# Designing a nanobody against a DUF4304 protein

The target is a DUF4304 domain-containing protein from Aeromicrobium wangtongii.

Target sequence: MASSAQDAYEVLVEDFLSPALRDRDFKGSSGIYELPSASHWKRLSLQKSLYNDRDEIAFAANLLVVRRDLWDEMRARESMQHSVPRPGTLYNDPVEFMRLAPADDSDHWWQVSPRTDAASLAKDFMDLLDRFGIPWLDAKSA

Starting nanobody, numbered sequentially along the chain: DVQLQESGGGLVQAGGSLRLSCAASGSIGTIFQIGWWRQAPGKEREFVARIGYDGGTDLADSVKGRFTISIDSAENTLALQMNRLKPEDTAVYYCFAFLSRSYWGQGTQVTVSS

Predicted complex (target, then binder):
């Protein structure tokens, strides 16, 4: 049993989510991931709530897609320092953004505690990603 | 839904300071990004400052070194400290938050006299 929600979150991400994402060809770790594409940046980032404590962490998943050539044009035009889209930044067109959620379009958060069954939570997360997230990434990069 | 309420605007002489506050009625702890935009008469609304969920901040070039943005998550508020104000900073300042959709405050007037 983890000694804190933070410890449980780190186990969930590193031992369950990252491997499961790797099985779907994502690269990255520690809540920052990329689905490789020659023509597009396709990114997934985990976002922790600001209101966490020792007993509970809530997190959400954010998806981003943009054509690499349009991203490079925007970078040059706006004198942006980062070569890739950053987590925690809301970009304008042509960057597309979606928070991973069920079809009913609710803001969706997973809850983690020291007693969380990481395998079960990871399965639920990956089921939602497979049904809604990856198809969205593919549709926006077609 | 999130409701945003700005306060702290007013009239100030050039070179002076003001501190704007934005109180949120919803959970600011779930924000993706929160910040400030402004609109001067006859001009388009323009970006001023923002802070994302990872704590990263961005400021418009015109206010870098003069303005500071911060979040007080315990009070569920966003603040903009504006120093060395110039007449061109005169505008209505809007609080802006993005969670899964955009939310805007009503705006607070800042007037900087020469």
């Amino acid at each position: 049993m983890a000694s804190s929600a933070q410890d449980a979150y780190e186990v969930l991400v590193e031992d369950f989510l990252s491997p499961a994402l790797r099985d779907r060809d994502f690269k990255g770790s520690s809540g920052i991931y990329e689905l490789p594409s020659a023509s597009h940046w396709k990114r997934l980032s985990l976002q922790k709530s600001l209101y966490n404590d020792r007993d509970e962490i809530a997190f959400a998943a954010n998806l981003l897609v943009v054509r690499r050539d349009l991203w490079d044009e925007m970078r040059a035009r706006e004198s942006m320092q980062h070569s890739v889209p950053r987590p925690g930044t809301l970009y304008n067109d042509p960057v597309e953004f979606m928070r991973l959620a069920p079809a009913d379009d609710s803001d969706h958060w997973w809850q983690v505690s020291p007693r969380t069954d990481a395998a079960s939570l990871a399965k639920d997360f990956m089921d939602l990603l497979d049904r809604f997230g990856i198809p969205w990434l593919d549709a926006k990069s077609a | 839904d999130v409701q945003l309420q700005e306060s702290g605007g007013g009239l100030v002489q050039a070179g002076g300071s003001l501190r704007l506050s934005c109180a949120a009625s919803g959970s600011i702890g779930t924000i993706f990004q929160i910040g400030w935009w402004r609109q001067a008469p006859g001009k388009e609304r323009e970006f001023v400052a923002r802070i994302g969920y990872d704590g990263g901040t961005d400021l418009a070039d015109s206010v870098k070194g003069r303005f500071t943005i911060s979040i007080d998550s315990a009070e569920n508020t966003l603040a903009l400290q504006m120093n060395r104000l110039k007449p061109e900073d005169t505008a209505v300042y809007y609080c802006f938050a993005f969670l899964s959709r955009s939310y805007w405050g009503q705006g607070t007037q800042v007037t900087v006299s020469s």

Every structure here is computed rather than measured, so read each effect on binding as a prediction.

## Around the target's Arg86 to Leu90 loop

Q: Is the binder mutation Asp58Asn, in CDR2, beneficial, detrimental or neutral?

A: Detrimental, and the predicted loss is large. Asp58 only grazes the target's Thr89, yet with the uncharged asparagine the binder can no longer be placed reliably. So faint a contact does not explain the result. The starting design remains the current lead.

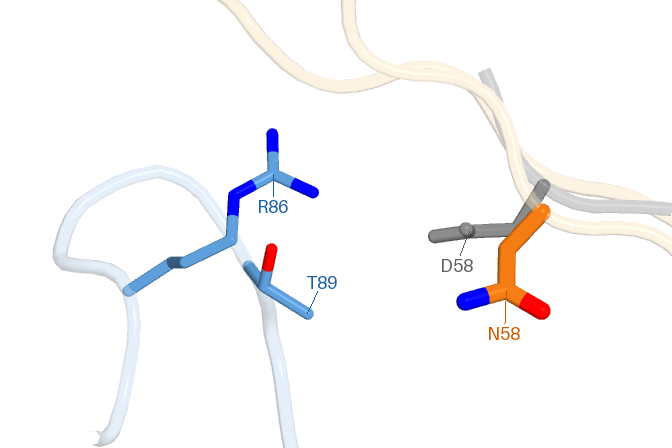
Asp58Asn near the target's Arg86 and Thr89, with the old side chain gray, the new one orange and target residues blue. Each close-up shows one of several predicted models, with close polar atoms joined by dashes; the text goes by what most predictions agree on, which may be fewer bonds.

Q: Will Gly56Tyr, also in CDR2, let the binder engage the target more strongly?

A: Yes, far more strongly, by prediction. Gly56 has no lasting contact, while the tyrosine rests against the target's Arg86, and aromatic rings generally pair well with arginine's flat, charged end. The binder also gains a salt bridge from Asp54 to that arginine, a contact from Ser27 to target Tyr51, and a hydrogen bond from its Leu99 backbone to target Arg99. This design becomes the current lead.

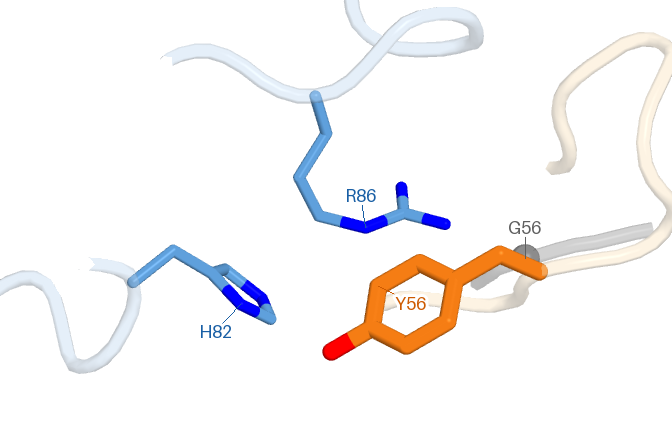
Gly56Tyr with the target's His82 and Arg86.

Q: If Gln33Val were adopted in CDR1, would it be worth keeping?

A: No, predicted binding declines. Gln33 lies against the target's Leu90 and hydrogen-bonds to its backbone. Valine touches both Leu90 and neighboring Thr89, but its side chain cannot form that bond, which may explain the decline. The bond from binder Leu99 to target Arg99 also disappears.

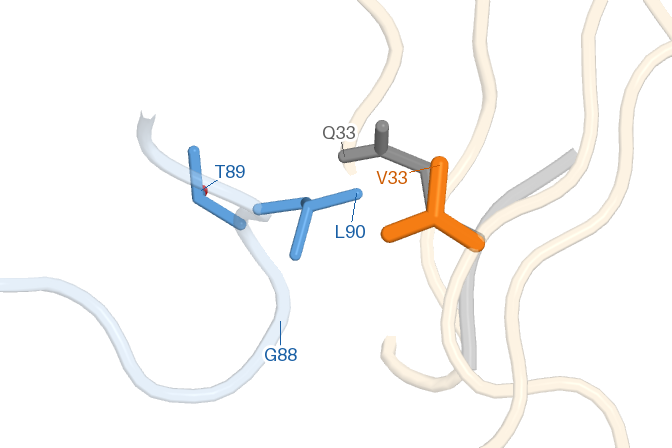
Gln33Val beside the target's Gly88, Thr89 and Leu90.

Q: Does Asp54Tyr, in CDR2, count as beneficial, detrimental or neutral?

A: Detrimental, in the model. The salt bridge to target Arg86 gives way to packing against target Ile32 and Pro87. The binder's Asp58 pairs with Arg86 instead, but its Arg50 now sits near that like charge, and some contacts with target Leu50 and Tyr51 vanish. Added packing seems a poor trade for the original charge pair.

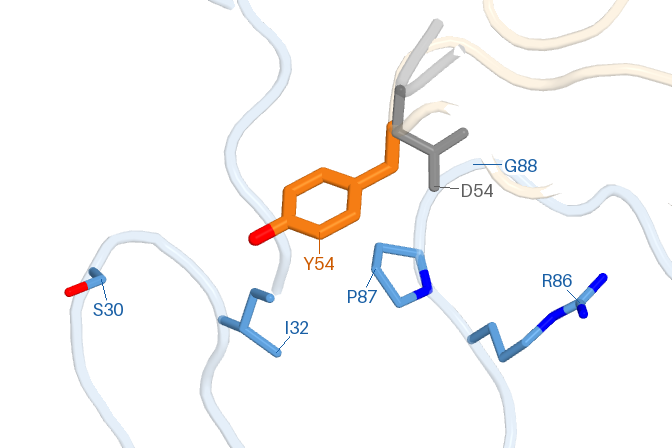
Asp54Tyr with the target's Ile32, Arg86 and Pro87.

## CDR3 and the strand bearing target Phe97 and Arg99

Q: Will Ser100Ala, in CDR3, strengthen the binder's hold?

A: No, it is expected to bind about as strongly. Ser100 brushes the target's Arg99, Ser106 and Asp107. Alanine settles against the latter two, while the backbone of binder Ser73 loses a hydrogen bond to target Tyr51. The serine hydroxyl appears to add little, and the current lead stands.

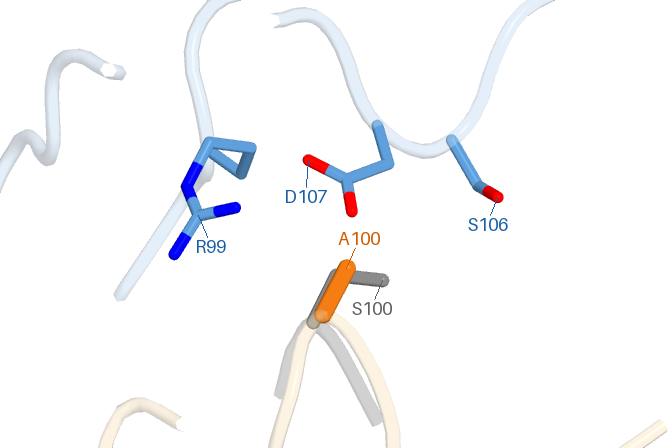
Ser100Ala among the target's Arg99, Ser106 and Asp107.

Q: Would Phe98Trp, also in CDR3, be worth keeping for binding?

A: No, computed binding declines sharply. Either ring sits against the target's Leu90 and Phe97, but with tryptophan the adjacent binder residue, Leu99, loses its backbone bond to target Arg99. The larger ring may shift the loop, though the contacts alone do not account for so large a drop.

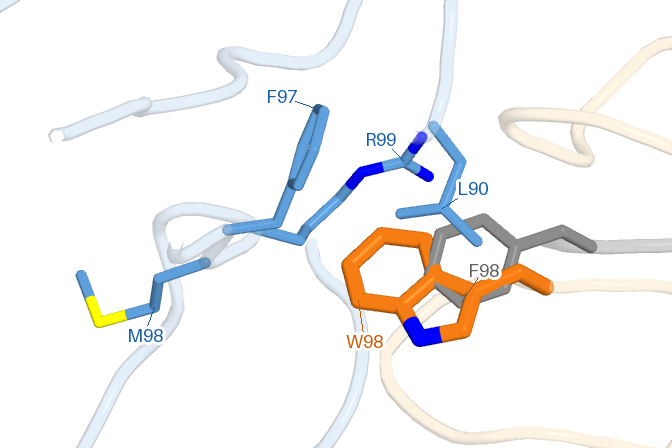
Phe98Trp with the target's Leu90, Phe97 and Arg99.

## The target loops bearing Tyr51 and Gly88

Q: Which label fits Ile28Val in CDR1: beneficial, detrimental or neutral?

A: Detrimental, by a wide predicted margin. Ile28 makes only glancing contact with the target's Leu50 and Tyr51. The shorter valine leans on Tyr51, but the binder's Ser27 and framework Ser73 both lose their hold on that residue. Isoleucine may help by keeping the surrounding binder residues in position.

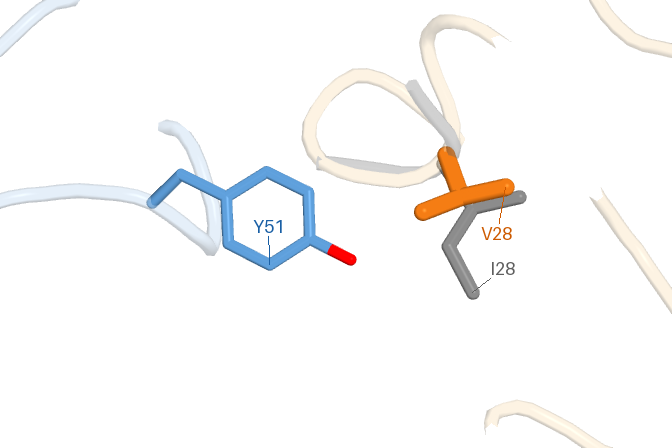
Ile28Val beside the target's Tyr51.

Q: Will Gly52Arg, in CDR2, let the binder grip the target more strongly?

A: No, far less strongly, according to the prediction. Gly52 scarcely meets the target's Gly88, whereas arginine hydrogen-bonds to its backbone. However, binder Asp54 loses its salt bridge to target Arg86, binder Gln33 its bond to target Leu90, and binder Ile31 its contact with target Leu50. The long side chain probably crowds the interface.

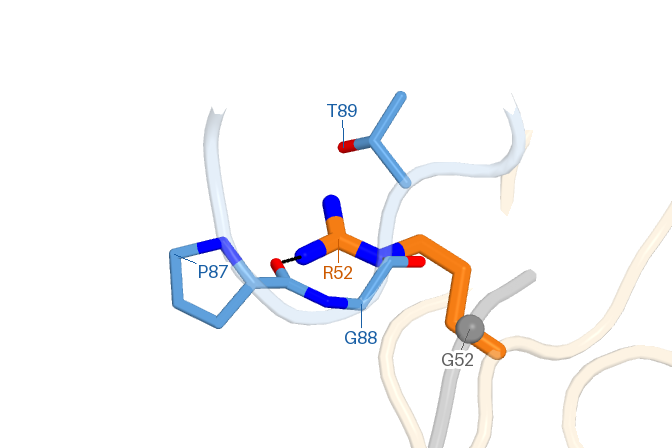
Gly52Arg with the target's Pro87, Gly88 and Thr89.

Q: If Asp54His were adopted in CDR2, would it earn its place?

A: No, modeled binding declines. Histidine rests on the target's Pro87 and gives up the salt bridge to Arg86. As with tyrosine here, binder Asp58 takes over the pairing and binder Arg50 ends up near the target's positive charge. Both results suggest that position 54 is best served by a negative charge.

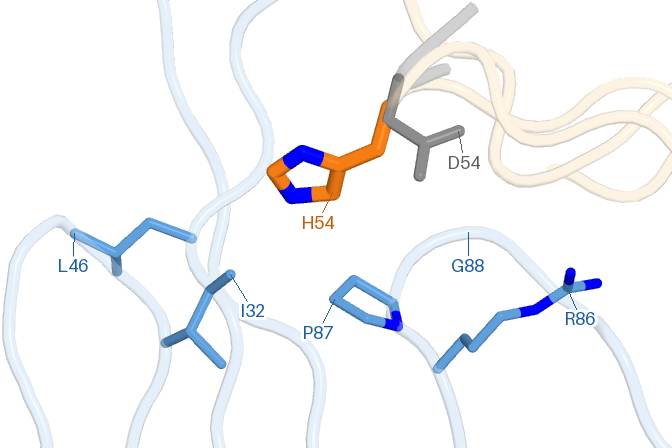
Asp54His near the target's Ile32, Arg86 and Pro87.

Q: Is Ser27Arg, in CDR1, beneficial, detrimental or neutral?

A: It is predicted to be detrimental. Serine and arginine both lie against the target's Tyr51, and the backbone of binder Gly29 gains a hydrogen bond to that tyrosine. The cost may arise elsewhere, since binder Ile31 leaves target Leu50 and binder Leu99 loses its bond to target Arg99.

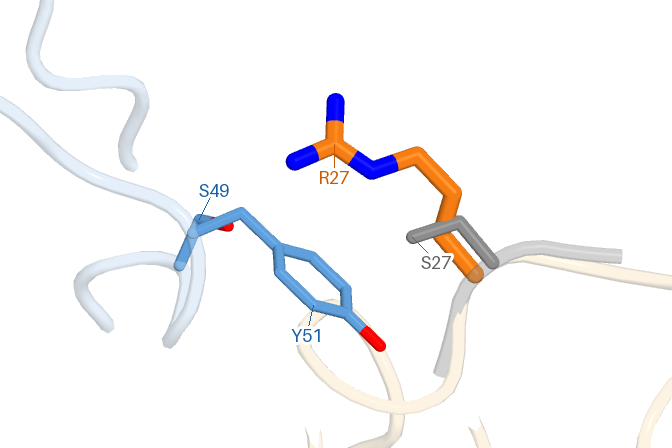
Ser27Arg with the target's Ser49 and Tyr51.

## Facing the target's Asp107 and Gly88

Q: Will Ser100Thr, in CDR3, let the binder engage the target more strongly?

A: Yes, stronger binding is predicted. Where serine only skims the surface, threonine fits against the target's Arg99 and Asp107. Its extra methyl group plausibly fills space that neither serine nor alanine can. The gain comes despite the loss of binder Leu99's bond to Arg99, so that bond seems dispensable. This design, which also carries Gly56Tyr, becomes the current lead.

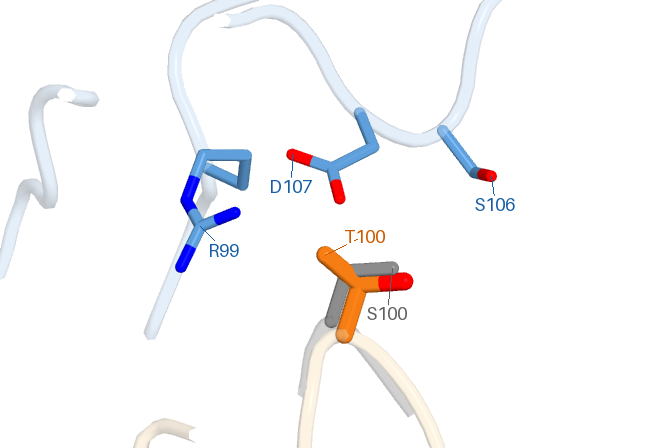
Ser100Thr among the target's Arg99, Ser106 and Asp107.

Q: Would Gly52Thr, in CDR2, be worth adopting?

A: No, predicted binding falls steeply. Threonine makes fuller contact with the target's Gly88 than glycine does, but the binder's Gln33 and Arg50 lose their hydrogen bonds to the backbone of target Leu90, and Gln33 stops packing there. Even a modest side chain seems to wedge this region apart.

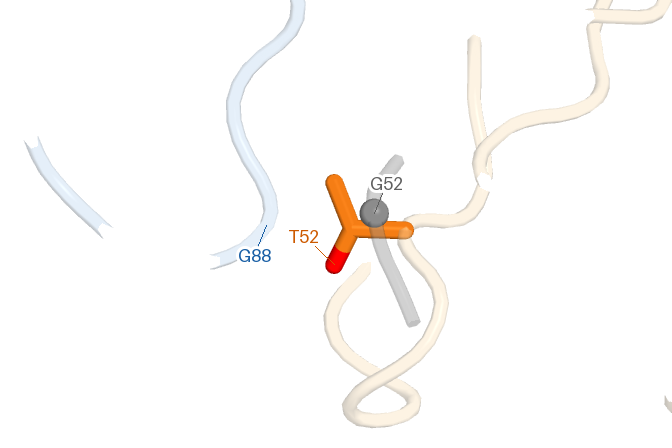
Gly52Thr beside the target's Gly88.

## From the target's Trp109 across to Gly88

Q: How should Thr30His, in CDR1, be labeled: beneficial, detrimental or neutral?

A: Neutral, in the prediction. Thr30 rests against the target's Trp109. Histidine keeps that contact and adds a hydrogen bond to it, while its backbone bonds to target Gln47. These bonds may only repay the cost of displacing water, and the mutation is not carried forward.

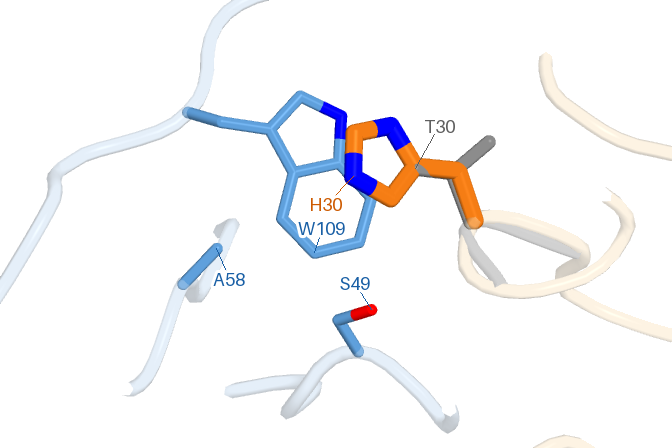
Thr30His with the target's Ser49, Ala58 and Trp109.

Q: Will Phe32Val, in CDR1, make the binder hold on more strongly?

A: No, it is expected to bind far less strongly. The Phe32 ring nestles among the target's Asn62, Gly88, Thr89, Leu90 and Phe97. With valine, no dependable bound arrangement emerges. Valine is hydrophobic too, but is probably too short to span this site.

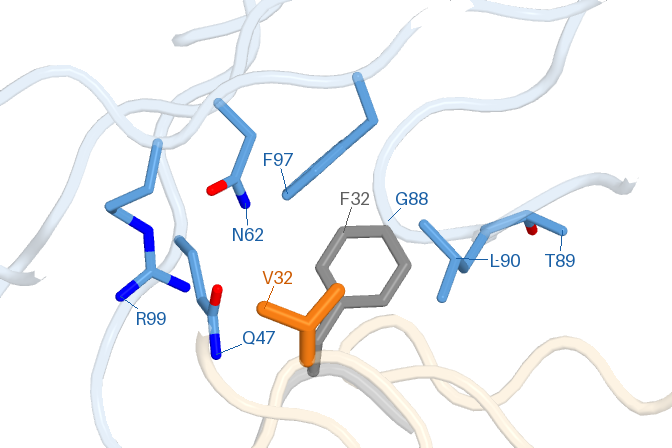
Phe32Val with the target's Asn62, Gly88, Thr89, Leu90 and Phe97.

Q: If Phe32Ser were adopted instead, would it be worth keeping?

A: No, computed binding again drops greatly, and the binder's position on the target becomes uncertain. Small, polar serine offers little to replace the ring's contact with target Leu90 and Phe97. Together with valine, it points to a need for a large hydrophobic surface here.

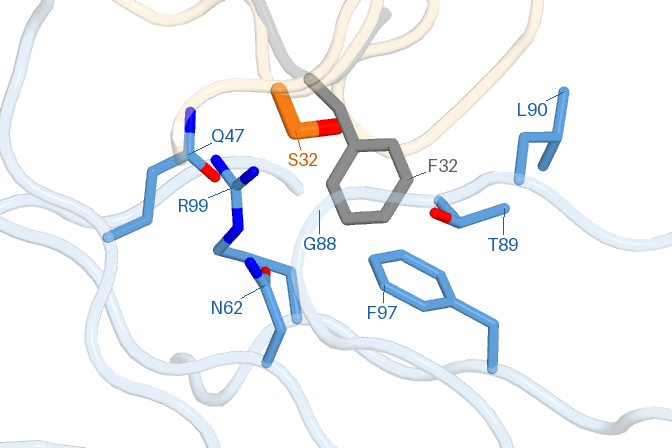
Phe32Ser amid the target's Asn62, Gly88, Thr89, Leu90 and Phe97.

Q: Is Thr30Phe, in CDR1, beneficial, detrimental or neutral?

A: Neutral, as modeled. Phenylalanine retains threonine's contact with target Trp109 and also reaches Ser49, while binder Tyr53 gains a hydrogen bond to the backbone of target Pro87. In exchange, binder Gly29 loses its bond to Ser49 and binder Ile31 comes off target Leu50. The changes appear to cancel, and the current lead keeps threonine.

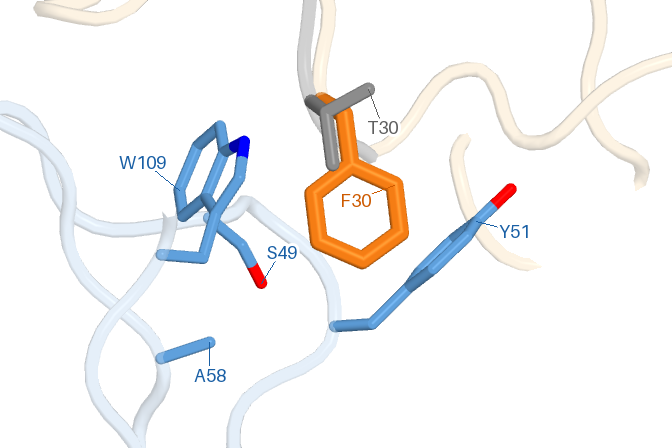
Thr30Phe near the target's Ser49, Tyr51 and Trp109.

Q: Will Gly52Arg strengthen binding now that the binder carries Thr100?

A: No, predicted binding is again far weaker. In place of glycine's light touch on target Gly88, arginine brings a positive charge close to target Arg86. Despite new packing elsewhere, binder Gln33 and Arg50 lose their bonds to target Leu90. Repulsion may contribute, but uncharged threonine also fares badly, so bulk is the likelier shared cause.

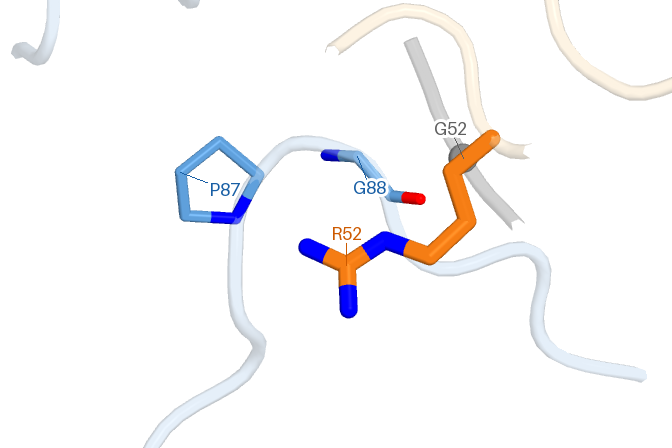
Gly52Arg with the target's Pro87 and Gly88.

## The whole interface

The best design combines Gly56Tyr and Ser100Thr. It is predicted to bind far better than the starting nanobody, with a confidently modeled interface.

Final sequence: DVQLQESGGGLVQAGGSLRLSCAASGSIGTIFQIGWWRQAPGKEREFVARIGYDGYTDLADSVKGRFTISIDSAENTLALQMNRLKPEDTAVYYCFAFLTRSYWGQGTQVTVSS

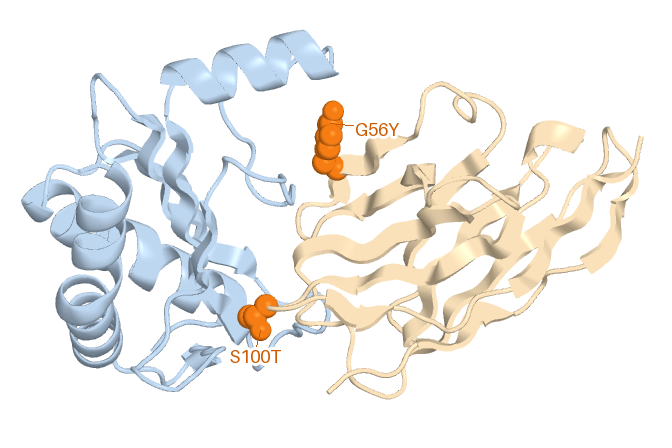
The final complex, with the target pale blue, the binder pale orange and the mutated side chains, Tyr56 and Thr100, as orange spheres.

The predictions favor a hydrophobic center, with binder Phe32 and Phe98 against the target's Leu90 and Phe97, and binder Phe96 also on Leu90. Beside it, the binder's Gln33 and Arg50 supply hydrogen bonds to the Leu90 backbone. Around the target's Arg86, they favor a negative charge at binder position 54 and a tyrosine at 56, which in the final model also hydrogen-bonds to target His82. At position 100, small, branched threonine suits the target's Arg99 and Asp107.

In CDR1, the backbone of binder Gly29 and Ile31 holds the target's Gln47, Ser49 and Leu50, and the predictions favor leaving nearby Ser27 and Ile28 alone. Position 30 accepts larger rings without benefit. The models disfavor shrinking binder Phe32, enlarging Phe98, adding a side chain at Gly52 or swapping Asp58 for asparagine. They also caution against gaining a new contact at the expense of the Asp54 salt bridge or the bonds to the target's Leu90 backbone.